User: The target is 3-hydroxymyristoyl/3-hydroxydecanoyl-(acyl carrier protein) dehydratase from Bacteroidota.

Target sequence: MITKDILPFIPQRAPFVMIDALLYVDDTTARTSFKAKADNVFNEDGFLAEAGLLENIAQTAAVGAGYNALKQGKPAPLGYIAAVKNFEVFSLPAINSEFITEIVTTGHVMNMQLISGKIVLKEELIAQCEMRIFIEPEVS

Starting minibinder: RRYDLELAGPTIDADGNVTFEDSDIEGRVRFSEFNPELNVLTALVEAVDDDDRFPVVLTLAVR

Backbone model:
């Protein structure tokens, strides 16, 4: 486990924080854990909705990029989802279930980070996608 | 199911309506959170593509 102090690495704040802990990070990969509570904004009838899973994948990429940037003495970059490809949800996790998300950076094209993301609950794949994340140019 | 989303170039107007640059997706902000340290808006948007309704989260720099 790397840290449970997520806020330095992402721009989102309550109620949009979808990461509890950063578990692993290297140059291409980030892995996180999250357990949604009943007051989570994506709670629908006791299950975390698809939009919450998608945001969790995006924030996993953001936390990884933010951690790597801050380690190099650079500010955490600002990014937003430009495209989602092949988004599949096989099941929705129940509220209070802990799941693990892993993203792998598959490329960079200009201001776009390309990632592949997967969510696992109890060792079963529950969602996956490919995502293109636009990284805003740094203003200095 | 398996599907794609095109979410590039979002614009949010004063009434909370959301459009995208190269997509037929339209949306409306349900609620948002502003981060004043970074001038970043995070919004939960109720989006529609054809007859499909889905929520999506947008994160935008405010200038």

Advisor: Every structure and binding outcome discussed here is a computational prediction rather than a measurement.

User: Gain, loss or no change from S32A with P55G in the binder?

Advisor: A predicted gain, making this the reference, the design that edits build on. Position 32 in strand 4 only grazes target F16, before and after. In strand 6, glycine gives up most of proline's contact with target A51, while binder N35 gains contact with target R13. Removing proline may relax the strand, but neither substitution is tested alone.

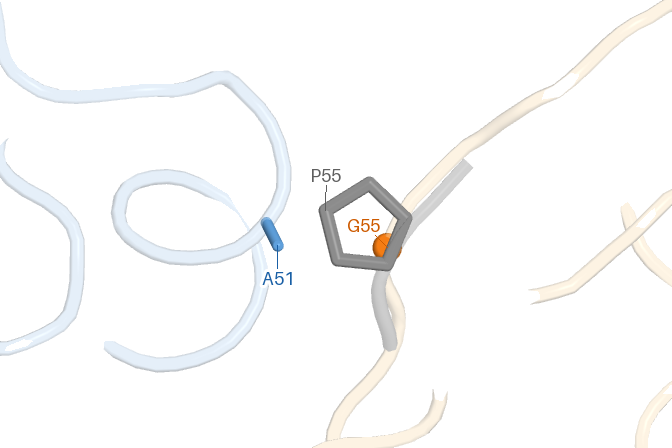
P55G beside target A51, with the old side chain gray, the new orange and target residues blue. Dashes in these pictures mark polar contacts in a single prediction; a bond that most other predictions lack is treated as absent in the text.

User: Would R1K with N35Y be a step backward?

Advisor: Yes, predicted binding worsens. The binder's first residue loses its salt bridge to target E50. In strand 4, Y35 hydrogen-bonds to the target backbone at R13 and A14 instead of P11. Either change could be responsible.

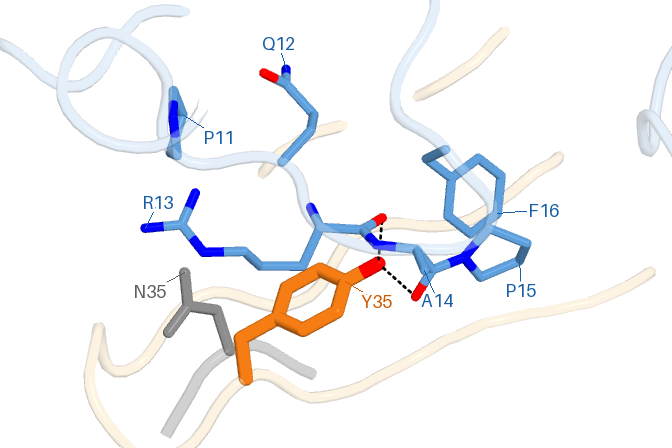
N35Y beside target P11, R13 and A14.

User: Rate E33S: helps, hurts, or neutral?

Advisor: Neutral in the predictions, so the reference stays. In strand 4, glutamate lies against target R13, P15 and F16. Serine keeps F16 and adds a hydrogen bond to the target's A14 backbone, perhaps offsetting the lost packing.

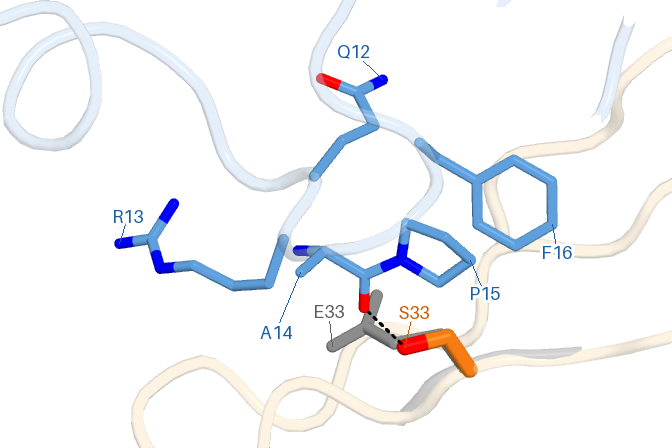
E33S with target R13 through F16.

User: Does the L44W, V57F variant retain less affinity than the reference?

Advisor: Yes, it is predicted to retain far less. Binder L44 in strand 5 meets target F16 and F42, while V57 in strand 6 meets target F42 and E55. The larger rings may overcrowd this patch, but the variant cannot be placed reliably, so its contacts are unknown.

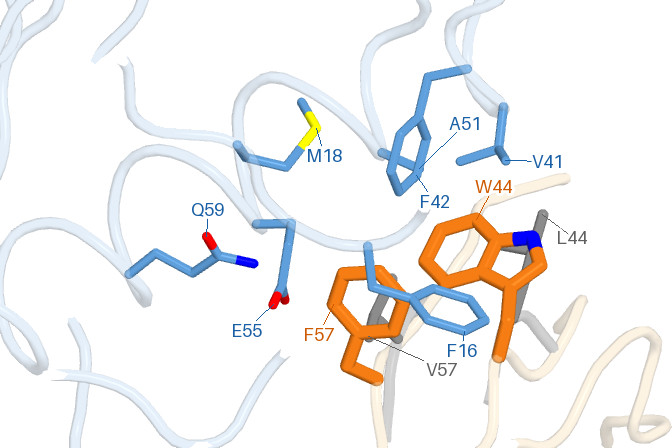
L44W and V57F near target F16, F42 and E55.

User: Does L7S strengthen the binder's hold?

Advisor: No, predicted binding gets much weaker. Loop residue L7 rests against target I81 and shares a backbone hydrogen bond with target A82. Serine yields no trustworthy binding arrangement, suggesting that leucine is a hydrophobic anchor.

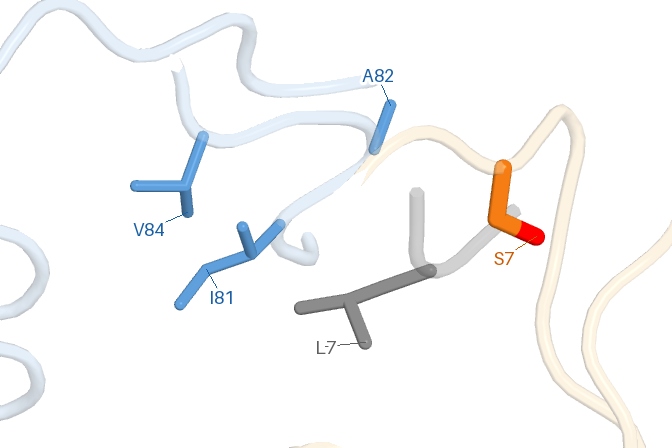
L7S beside target I81 and A82.

User: Gain, loss or no change from F31K with E33Q?

Advisor: A computed gain, and both strand 4 substitutions carry forward. K31 keeps the contacts with target P15 and F16 and adds V41, plausibly through lysine's long hydrocarbon stem. Q33 preserves glutamate's packing and adds a hydrogen bond to the target's R13 backbone; its amide can donate one, unlike a carboxylate. This step cannot divide the credit.

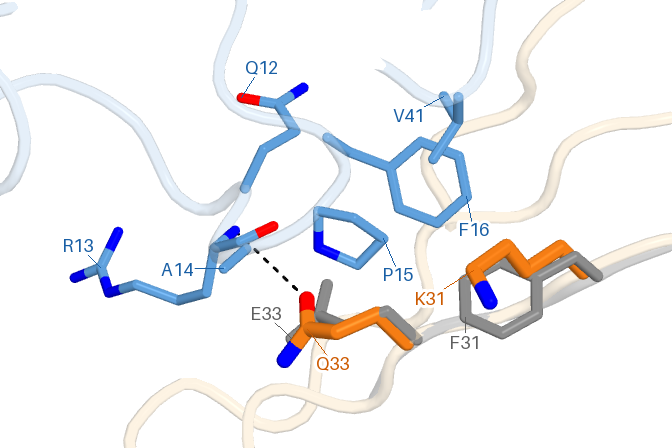
F31K and E33Q with target R13, P15, F16 and V41.

User: Would A8L set the binder back?

Advisor: No, it is a predicted step forward and becomes the reference. This loop position keeps its backbone bond to target A82, and the longer side chain reaches target Y80, probably burying more hydrophobic surface. The backbone of binder G9 also gains a hydrogen bond to Y80.

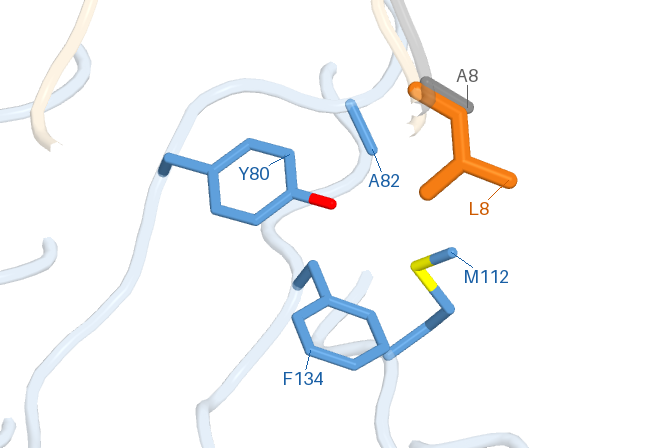
A8L among target Y80, A82, M112 and F134.

User: How does L5F with E6D rate: helpful, harmful or neutral?

Advisor: Very harmful to modelled binding. In strand 1, F5 keeps its contacts with target V84 and adds target L54, while D6 preserves the salt bridge to target K85. However, binder L8 and G9 lose their contacts with target Y80, and L8 loses its backbone bond, suggesting a displaced loop.

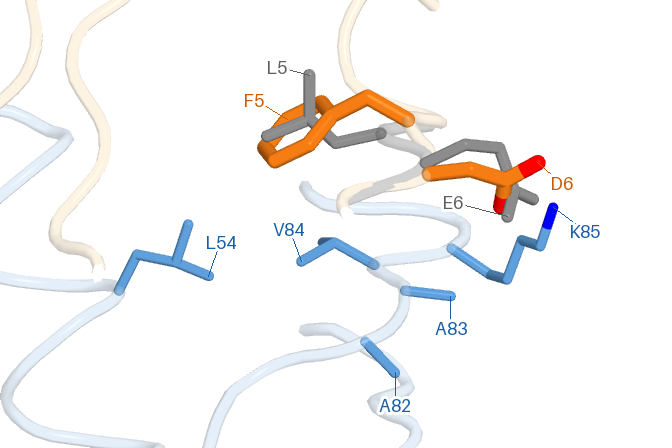
L5F and E6D with target L54, V84 and K85.

User: Does E6L leave less affinity than the reference has?

Advisor: Yes, predicted affinity falls. Leucine cannot form the salt bridge to target K85 and only brushes target A82 and A83. Binder L8 also loses its backbone bond and its contact with target Y80.

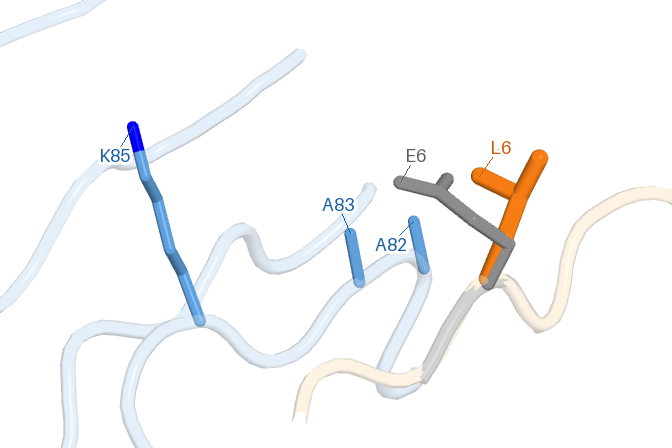
E6L near target A82, A83 and K85.

User: Does L5F alone tighten the hold?

Advisor: No, computed binding weakens sharply. The ring again adds target L54 to V84, while binder E6 loses its salt bridge and L8 leaves target Y80. Accommodating phenylalanine seems to disturb its neighbours even without E6D.

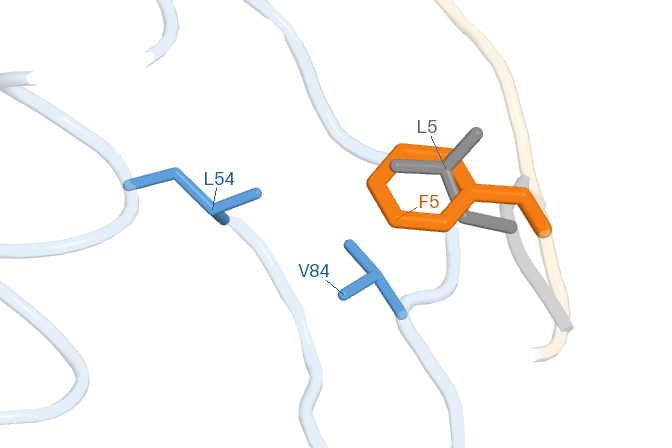
L5F beside target L54 and V84.

User: Gain, loss or no change from L5Y with R63P?

Advisor: A predicted gain, giving a new reference. Y5 keeps leucine's packing and backbone bond with target V84. Binder Y3 trades a hydrogen bond to target E50 for a backbone bond with target N86, and L8 adds packing against target A82 and M112. Terminal residue 63 has no stable target contact in either form, though its contribution cannot be excluded.

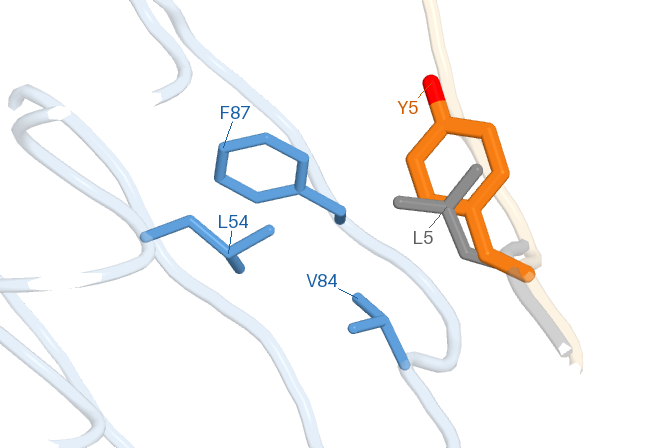
L5Y near target L54, V84 and F87.

User: Would Y5F be a step backward?

Advisor: Yes, a large one in the predictions. Without the hydroxyl, the ring presses on target L54 as well as V84, and binder L8 loses target Y80 and its backbone bond. The hydroxyl may help orient the ring, although no hydrogen-bond partner is apparent.

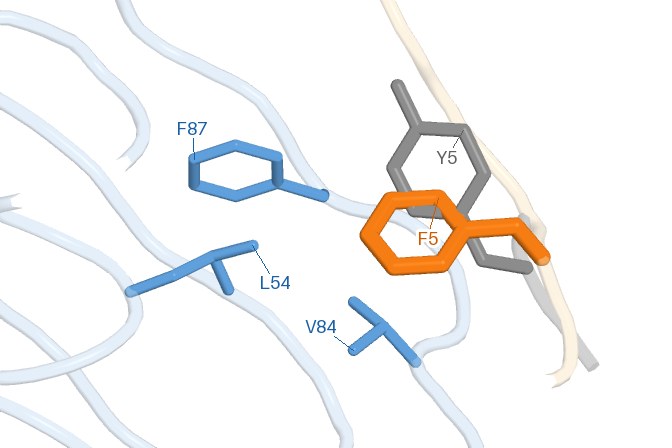
Y5F near target L54, V84 and F87.

User: Rate Q33S with G55P: helps, hurts, or neutral?

Advisor: It hurts predicted binding badly. S33 bonds to the target backbone at A14 instead of R13 and stops packing against R13 and P15. P55 regains target A51, while binder L8 and G9 lose target Y80. Serine is neutral against glutamate in the earlier step, which casts suspicion on proline, but losing glutamine may matter too.

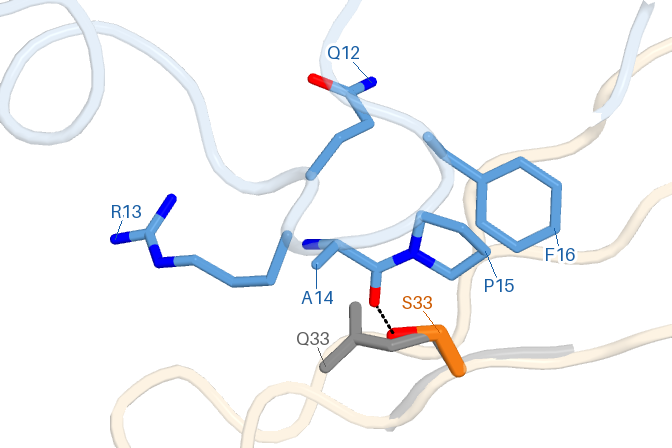
Q33S with target R13 through F16.

User: Does the R2L variant retain less affinity than the reference?

Advisor: Yes, far less is expected. Both side chains at this loop position touch target N86 and E88, so the contacts do not explain it. Losing a positive charge near E88 is one possibility.

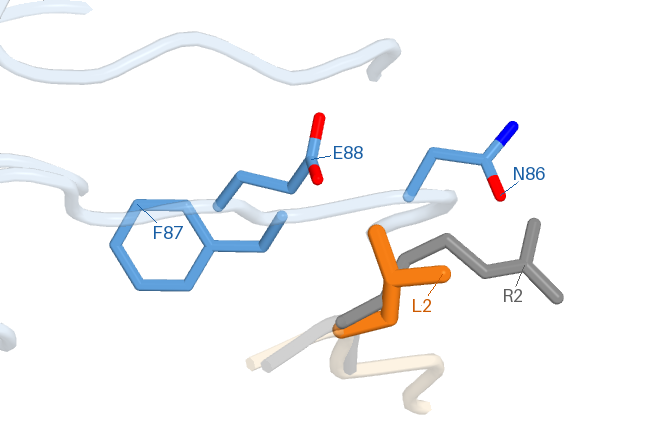
R2L beside target N86 and E88.

User: Does A32V with N35I strengthen the hold?

Advisor: No, modelled binding is much weaker. V32 loses alanine's faint contact with target F16. I35 lies against target Q12 and R13 but cannot make asparagine's hydrogen bond to the P11 backbone. Binder K31 and Q33 both lose target P15, so the pair may shift strand 4.

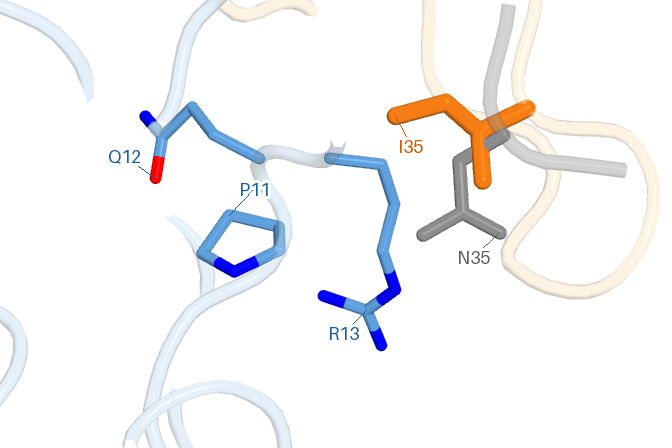
N35I with target P11, Q12 and R13.

User: Gain, loss or no change from T42S with A61P?

Advisor: A large predicted loss. In strand 5, S42 keeps target F16 but loses Q12. In strand 6, position 61 goes from skimming target L78 to touching E136. Binder L8 and G9 again lose target Y80. The missing methyl or proline's disruption of a strand could be responsible.

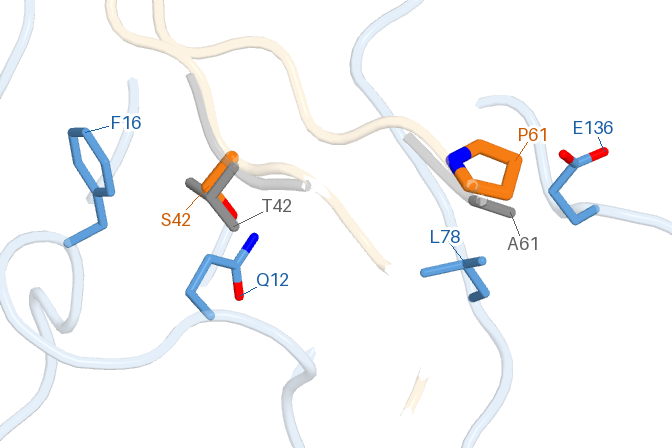
T42S and A61P with target Q12, F16, L78 and E136.

User: Would Y5F with F54L be a setback?

Advisor: Yes, predicted binding worsens. F5 keeps its backbone bond with target V84 but no longer packs there. Binder position 54 in strand 6, previously without a stable contact, now reaches the target's L54 and F87. That may partly compensate, since the loss is smaller than with Y5F alone.

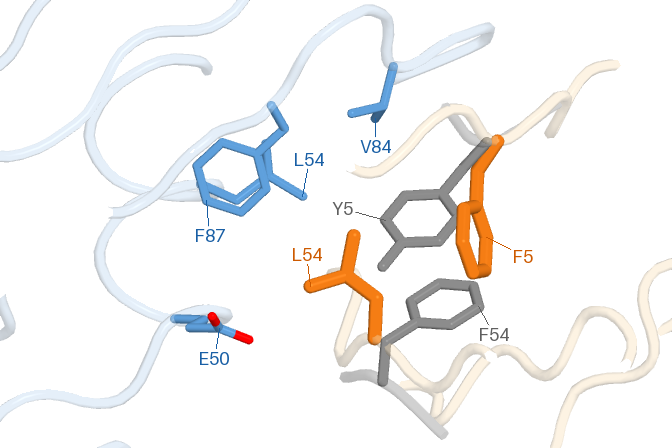
Binder Y5F and F54L with target L54, V84 and F87.

User: Which design is best overall?

Advisor: The one carrying L5Y, A8L, F31K, S32A, E33Q, P55G and R63P. It is predicted to bind far better than the start, with a confidently modelled interface.

Its sequence: RRYDYELLGPTIDADGNVTFEDSDIEGRVRKAQFNPELNVLTALVEAVDDDDRFGVVLTLAVP

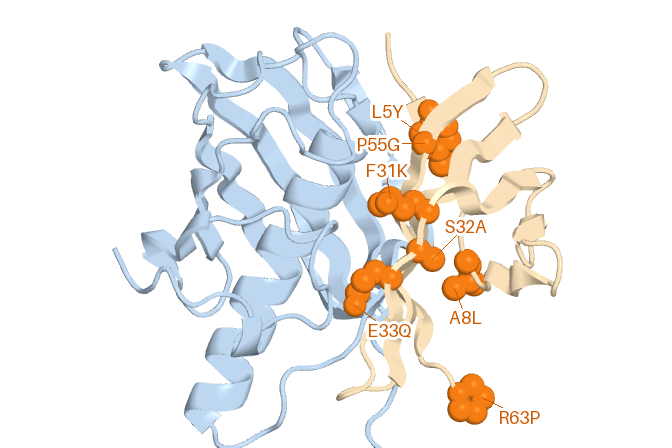
The final complex, with the target pale blue, the binder pale orange and changed side chains as orange spheres.

User: What does this target want from a binder?

Advisor: The predictions favor backbone pairing along target Y80 to F87, supported by binder R2 near target E88, Y5 against V84, and leucines 7 and 8 against I81 and Y80. Glutamate is preferred to leucine at binder position 6.

Around target P11 to F16, they favor hydrogen-bonding amides at binder positions 33 and 35, alongside lysine at 31. The best design also keeps T42, the moderately sized hydrophobic L44 and V57 against target F42, and glycine at 55.

They argue against leucine at binder position 2, phenylalanine at 5 and serine at 7. On the evidence of paired substitutions only, they also disfavor large aromatics at 44 and 57, tyrosine or isoleucine at 35, and proline in strand 6.